Engineer: A tryptophan on a helix marks this site on our target, a bacterial ParE-like toxin domain-containing protein. The target sequence is: MISRTTRTFWKHFDALPLVAQRQGIRAYALWRADPFHTSLHFKCVSDTHGVWSARIGLHWRALGTRDGDEVVWFWIGSHADYDRLL

The binder is a nanobody, which starts as: EVQLVESGGGLVQAGGSLRLSCAASGFTVGLYLTGWYRQAPGKQRVVVASIDFLGDTKYSNSVKGRFTISRDNAKNTVYLQMNSLKPEDTAVYYCAKIYGFSFDDDDDDYVYWGQGTQVTVSS

How do they meet?

Analyst: Every structure and binding outcome here comes from computation, with nothing measured. Binder Tyr32, Tyr99 and Phe101 surround target Trp10. In the CDR2 loop, binder Asp52 and Asp56 form salt bridges with target Arg32.

Engineer: What comes of p.Phe53Tyr with p.Gly100Ser? Binder Phe53 rests against target Ile25 and Tyr28, while Gly100 in CDR3 grazes target Thr5 and Trp10.

Analyst: The pair is predicted to be beneficial and becomes the working design. Tyr53 also reaches target Ala29, Ser100 keeps the light contacts, and binder Tyr99 gains a backbone hydrogen bond to target Trp10. Binder Asp52 and Leu54 release target Arg32 and Ala29, respectively. Either mutation may improve how the loops sit.

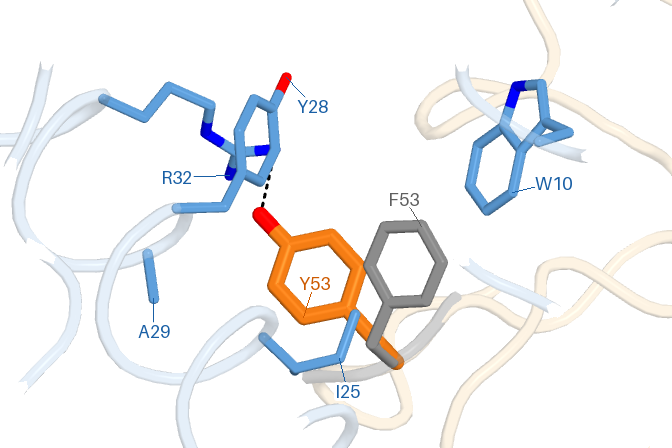
The p.Phe53Tyr site, with the old side chain gray, the new one orange, and target residues including Ile25, Tyr28 and Ala29 blue. These views use one predicted model apiece and draw its polar contacts as dashes; the description keeps to bonds found in a majority of the models.

Engineer: Binder Phe101 nestles among target Thr5, Phe9, Trp10, Ile25 and Tyr28. What about p.Phe101Ser?

Analyst: Predicted affinity decreases sharply. The binder shifts, Ser101 only brushes target Arg4 and Thr5, and binder Tyr99 loses its backbone bond. Serine is probably too small and polar for this largely hydrophobic pocket.

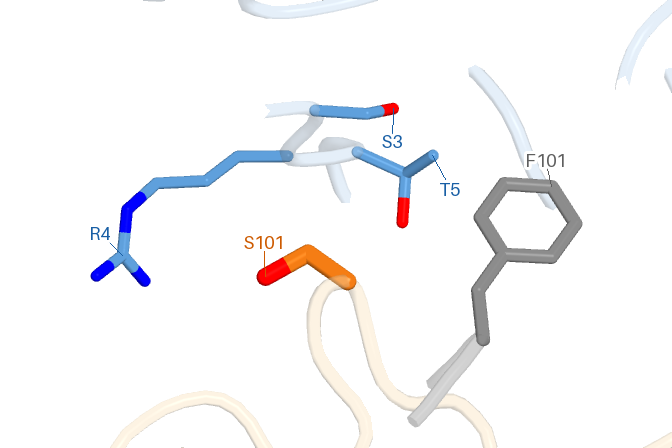
The p.Phe101Ser site near target Ser3, Arg4 and Thr5, with the old binder overlaid on the new pose.

Engineer: In CDR1, Leu31 lies against target Gln21, Arg22 and Ile25. Binder Tyr32 contacts target Trp10 and Phe13 and hydrogen-bonds to Asp14. How does p.Leu31His with p.Tyr32Asn fare?

Analyst: It is a large predicted loss, with no reliable placement of the binder. More polar side chains may cover this helical surface poorly, though the two effects cannot be separated.

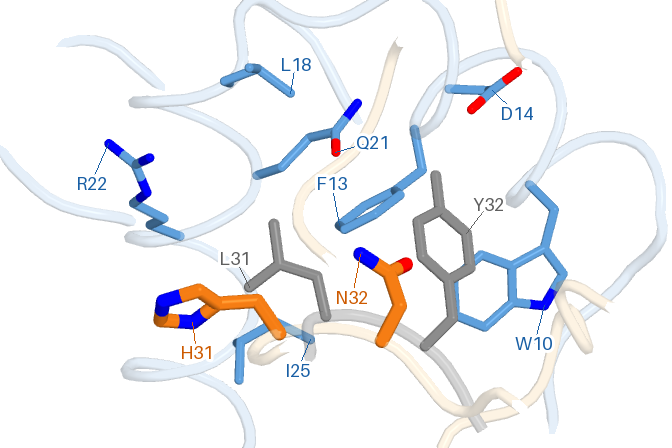
Mutations p.Leu31His and p.Tyr32Asn, with target residues including Trp10, Phe13, Asp14 and Ile25.

Engineer: And p.Tyr110Ala, where the tyrosine leans on target Arg7?

Analyst: That is predicted to be neutral and is not kept. Alanine still contacts Arg7, so the ring seems dispensable.

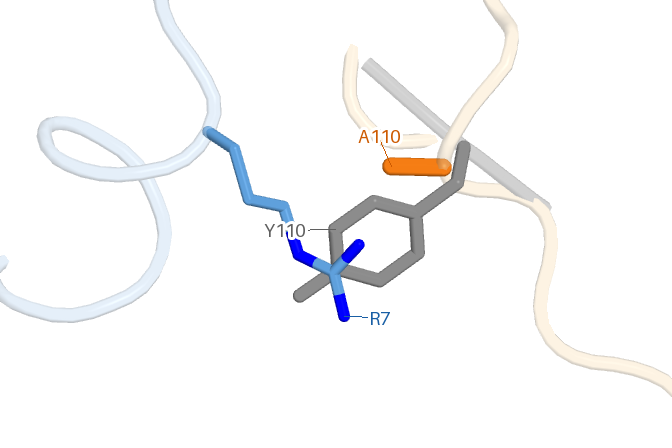
The p.Tyr110Ala site beside target Arg7.

Engineer: Suppose p.Thr28Leu and p.Asp105Ser join p.Tyr110Ala. Binder Thr28 skims target Leu18, and binder Asp105 skims target Ser3.

Analyst: Predicted affinity decreases. Leu28 packs against target Leu18, but Ser105 and Ala110 have no lasting contacts, and binder Leu31 loses target Gln21. The new packing may come at its neighbor's expense.

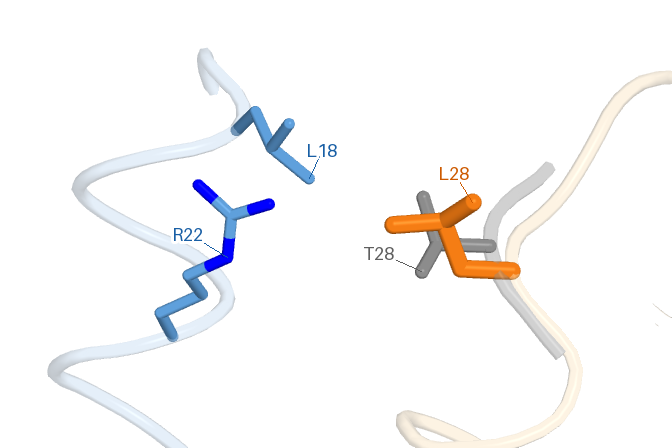
The p.Thr28Leu site with target Leu18 and Arg22.

Engineer: What about just p.Thr28Leu and p.Tyr110Ala, at those contacts with target Leu18 and Arg7?

Analyst: This mutant is also predicted to be deleterious. Leu28 again meets target Leu18, while Ala110 hardly reaches target Arg7. Since p.Tyr110Ala alone is neutral, suspicion falls on the leucine, although its contacts do not explain the loss.

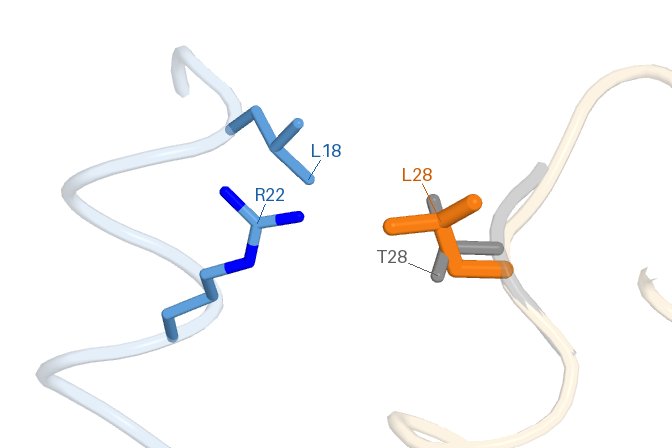
Target Leu18 and Arg22 around p.Thr28Leu.

Engineer: Take p.Tyr53Phe, p.Phe101Ser and p.Asp109Gly together. Binder Tyr53 covers target Ile25, Tyr28 and Ala29, binder Phe101 fills its pocket, and Asp109 has no stable partner.

Analyst: The predicted loss is large. Phe53 gives up target Ala29, Ser101 only grazes target Ser3 through Thr5, and binder Tyr99's backbone bond disappears. Removing the Phe101 ring could be enough to explain it, given that mutation's effect alone.

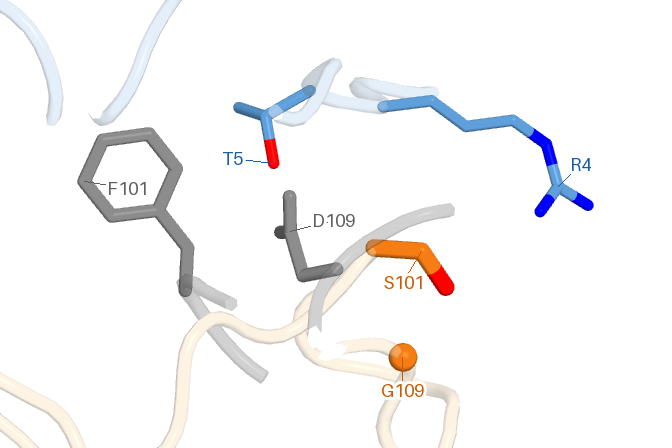
Mutations p.Phe101Ser and p.Asp109Gly with target Arg4 and Thr5, the old binder overlaid on the new pose.

Engineer: How about p.Ser100Asp, p.Phe101Ala and p.Asp108Gly? Beside the pocket-filling Phe101, Ser100 lightly touches target Thr5 and Trp10, while binder Asp108 has no regular contact.

Analyst: Predicted affinity decreases, and the binder repositions. Asp100 packs against target Trp10, Ala101 moves to target Thr6 and Arg7, and the Asp100 and Gly108 backbones bond to target Thr5 and Arg7, respectively. CDR1 and CDR2 gain packing too, but this apparently cannot fully replace the ring and binder Tyr99's lost backbone bond.

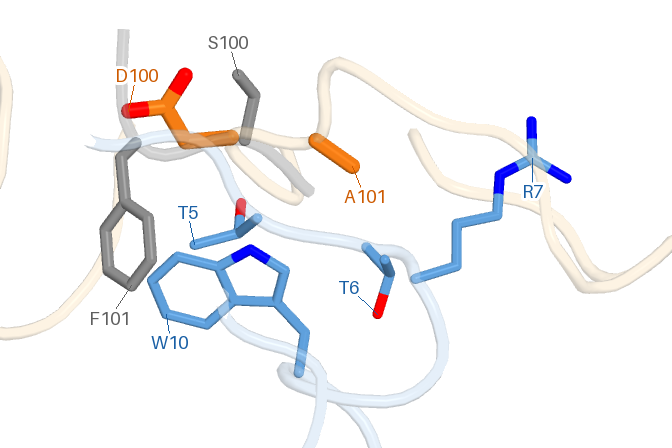
Mutations p.Phe101Ala and p.Ser100Asp with target Thr5, Thr6, Arg7 and Trp10, the old binder overlaid on the new pose.

Engineer: What does p.Asp105Ser do alone, given the aspartate's faint contact with target Ser3?

Analyst: Predicted affinity is essentially unchanged, so the working design stays. Serine drops that contact, which probably contributes little.

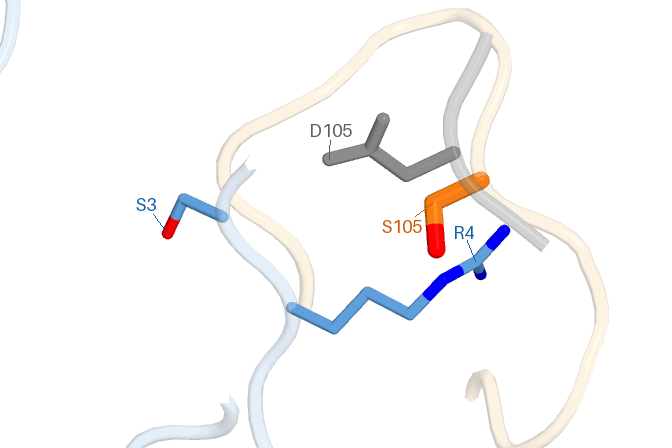
The p.Asp105Ser site with target Ser3 and Arg4.

Engineer: Consider p.Tyr53Phe, p.Ser100Thr and p.Phe101Tyr. The old residues sit against the target's Ile25 helix, beside its Trp10 and in the pocket, respectively.

Analyst: Together they are predicted to be strongly deleterious. In a shifted pose, Tyr101 lies against target Arg4 and Thr5, pairing backbones with Thr5. Thr100 gains backbone bonds to target Thr5 and Trp10, but binder Tyr99 loses its own and Phe53 loses target Ala29. The pocket may not accommodate an added hydroxyl, though any of the three could contribute.

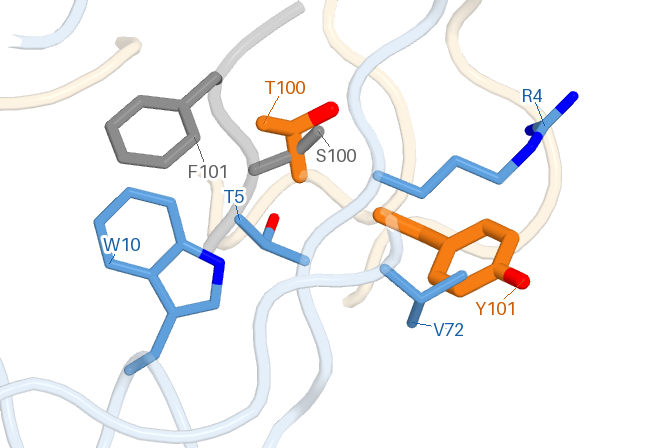
Mutations p.Phe101Tyr and p.Ser100Thr with target Arg4, Thr5 and Trp10, the old binder overlaid on the new pose.

Engineer: Binder Lys97 forms a salt bridge with target Asp14, whereas binder Asp109 is unengaged. What follows from p.Lys97Tyr with p.Asp109Tyr?

Analyst: A steep predicted loss, without a trustworthy pose. Removing the charge pair is a plausible cause, but added bulk at 109 might also disturb the loop.

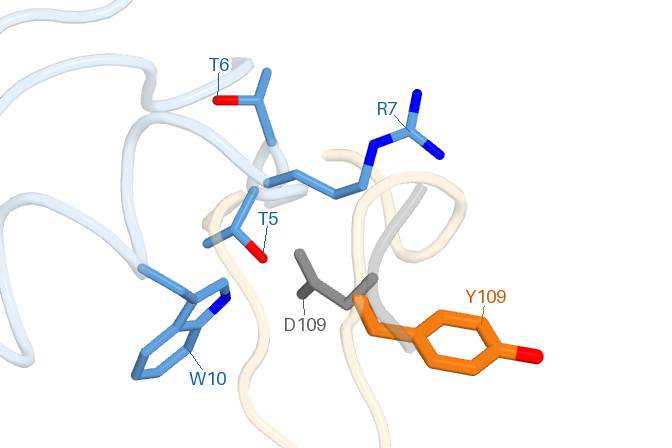
The p.Asp109Tyr site with target Thr5, Thr6, Arg7 and Trp10, the mutant overlaid on the earlier pose.

Engineer: And p.Ser100Ala, where serine just brushes target Thr5 and Trp10?

Analyst: Predicted affinity decreases greatly. Alanine makes the same light contacts, so they offer no explanation. The serine hydroxyl might help shape CDR3.

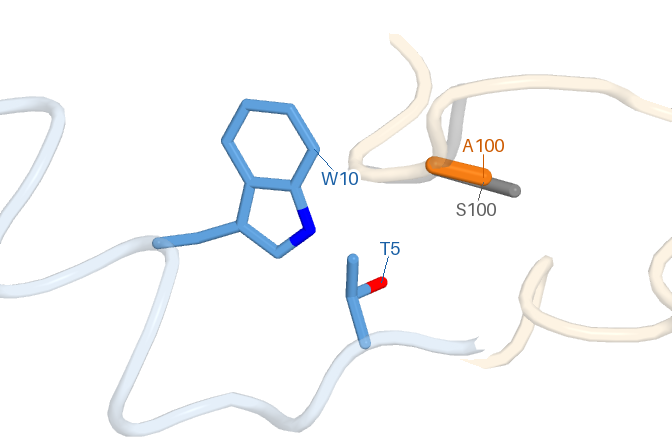
The p.Ser100Ala site beside target Thr5 and Trp10.

Engineer: What if p.Asp56Asn accompanies p.Asp105Ser and p.Tyr110Ala? Binder Asp56 has no persistent contact in the working design, and the other two touch target Ser3 and Arg7.

Analyst: That is a predicted gain, and all three carry forward. None of the new residues holds a target contact, but binder Tyr99 now meets target Arg7. Two of these mutations are neutral alone, which suggests either Asn56 or the combination matters.

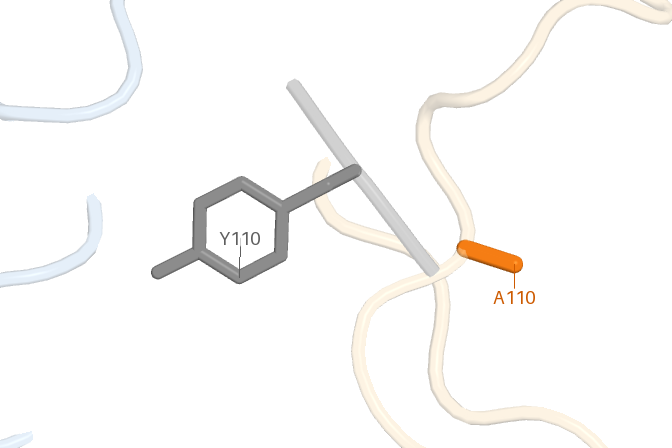
The p.Tyr110Ala site, with the old binder overlaid on the new pose and no target residue close enough to draw.

Engineer: Binder Asp109 still has no steady partner on the target. What about p.Asp109Pro?

Analyst: Predicted affinity increases, making this the working design. Proline has no stable contact either, but binder Asp106 gains hydrogen bonds to target Thr5 and binder Tyr32 gains one to target Gln21, while binder Tyr99 leaves target Arg7. Proline restricts the backbone and may hold CDR3 in a useful shape.

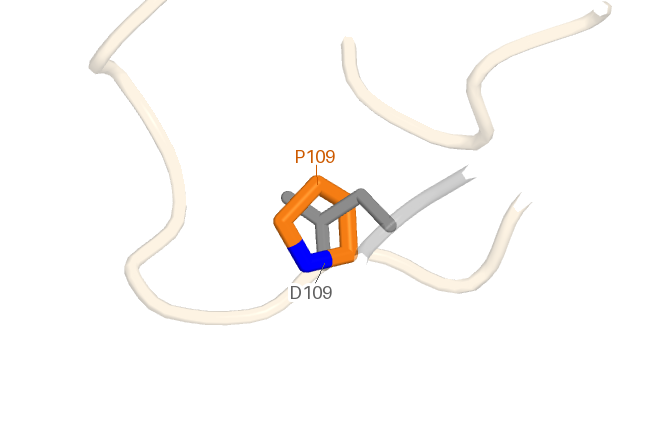
The p.Asp109Pro site, with no target residue close enough to draw.

Engineer: How do p.Tyr53Phe, p.Asn56Asp and p.Ser105Asp compare? Tyr53 contacts target Ile25, Tyr28 and Ala29, binder Asn56 is free, and Ser105 grazes target Ser3 and Arg4.

Analyst: This mutant is predicted to be highly deleterious. Asp105 packs against target Ser3 and bonds to target Arg4 and Tyr28, yet Phe53 loses target Ala29 and binder Phe101 loses target Ile25. Poorer packing on that helix may outweigh the new bonds.

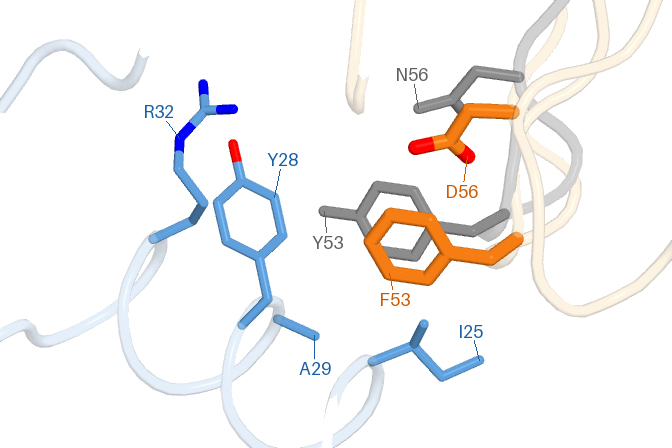
Mutations p.Tyr53Phe and p.Asn56Asp with target Ile25, Tyr28, Ala29 and Arg32.

Engineer: And p.Leu31Ile, p.Tyr53Phe and p.Pro109Asp? Leu31 and Tyr53 share the target's Ile25 helix, while the proline has no regular contact.

Analyst: Predicted affinity decreases markedly. Ile31 adds target Phe13 and Leu18, but the same Ala29 and Ile25 contacts vanish, along with binder Asp106's bonds to target Thr5. That fits the idea that proline organizes the loop, without isolating its share.

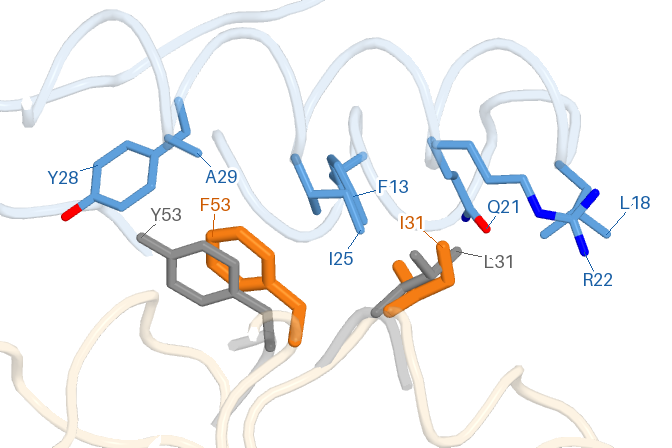
Mutations p.Leu31Ile and p.Tyr53Phe with target residues including Phe13, Leu18, Ile25 and Ala29.

Engineer: What of p.Tyr99Phe, p.Phe101Ser and p.Asp106Ser? Tyr99 packs against and bonds to target Trp10 and Asp14. Binder Phe101 occupies the pocket, and Asp106 engages target Arg4 and Thr5.

Analyst: The predicted loss is severe, and no dependable pose emerges. Ser101 is already damaging alone, so the cost of removing the Tyr99 hydroxyl or Asp106 carboxylate stays uncertain.

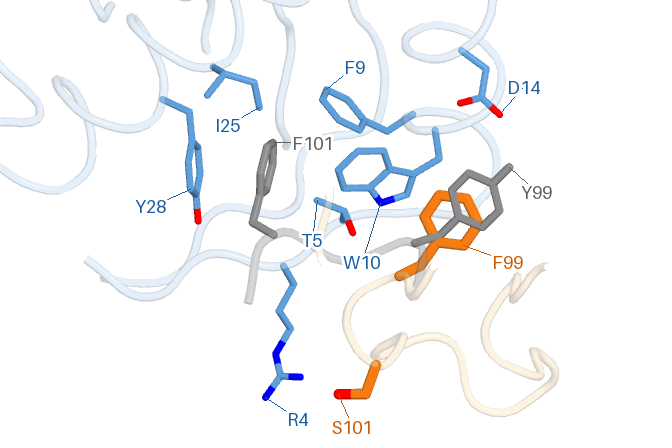
Mutations p.Phe101Ser and p.Tyr99Phe with target residues including Phe9, Trp10 and Asp14, the mutant overlaid on the earlier pose.

Engineer: Suppose p.Leu31Ile and p.Tyr53Phe come with p.Phe101Ser. All three old residues touch target Ile25.

Analyst: That is predicted to be strongly deleterious. Ile31 trades target Arg22 for Phe13, Phe53 loses target Ala29, and Ser101 merely skims target Arg4 and Thr5. Binder Asp106 also loses its bonds to Thr5. The vacated pocket is again a likely cause.

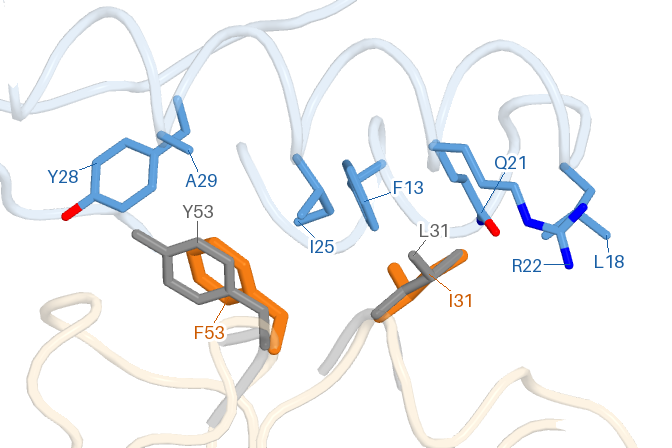
Target Phe13, Gln21, Ile25 and Tyr28 around p.Leu31Ile and p.Tyr53Phe.

Engineer: How about p.Leu31Gly, p.Tyr32Phe and p.Phe101Pro? Leu31 and Phe101 both meet target Ile25, and binder Tyr32 hydrogen-bonds to target Asp14 and Gln21.

Analyst: It is a large predicted loss, leaving the binder's position uncertain. Losing the leucine side chain, the tyrosine hydroxyl and the pocket ring probably strips away too much at once.

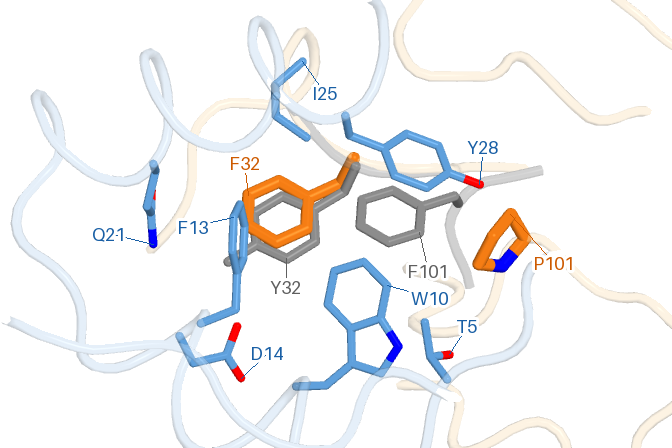
Mutations p.Tyr32Phe and p.Phe101Pro with target residues including Trp10, Asp14 and Gln21, the mutant overlaid on the earlier pose.

Engineer: Which design comes out best?

Analyst: The working design with p.Phe53Tyr, p.Asp56Asn, p.Gly100Ser, p.Asp105Ser, p.Asp109Pro and p.Tyr110Ala. It shows a large predicted gain over the start and a confidently modelled interface. Its sequence is: EVQLVESGGGLVQAGGSLRLSCAASGFTVGLYLTGWYRQAPGKQRVVVASIDYLGNTKYSNSVKGRFTISRDNAKNTVYLQMNSLKPEDTAVYYCAKIYSFSFDSDDDPAVYWGQGTQVTVSS

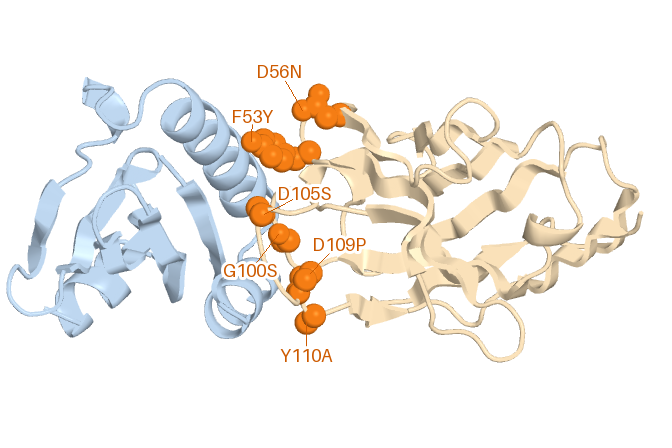
The final complex, with the target pale blue, the binder pale orange and side chains that differ from the start as orange spheres.

Engineer: So what does this target want from a binder?

Analyst: The predictions favor aromatic packing around target Trp10, especially binder Phe101 in the pocket lined by target Phe9, Trp10, Ile25 and Tyr28. Binder Leu31 and Tyr53 cover the Ile25 helix. Target Asp14 takes hydrogen bonds from binder Tyr32 and Tyr99 and pairs with the positive Lys97, while acidic binder Asp106 and Asp107 engage the target strand around Arg4. Apart from Phe101, support for these comes from modelled contacts or combined mutations.

They also favor serine at binder position 100 and proline at 109, possibly for loop shape. They disfavor small residues at 101, alanine at 100 and probably leucine at 28, and they give no reason to trade the central packing for extra contacts at the edge.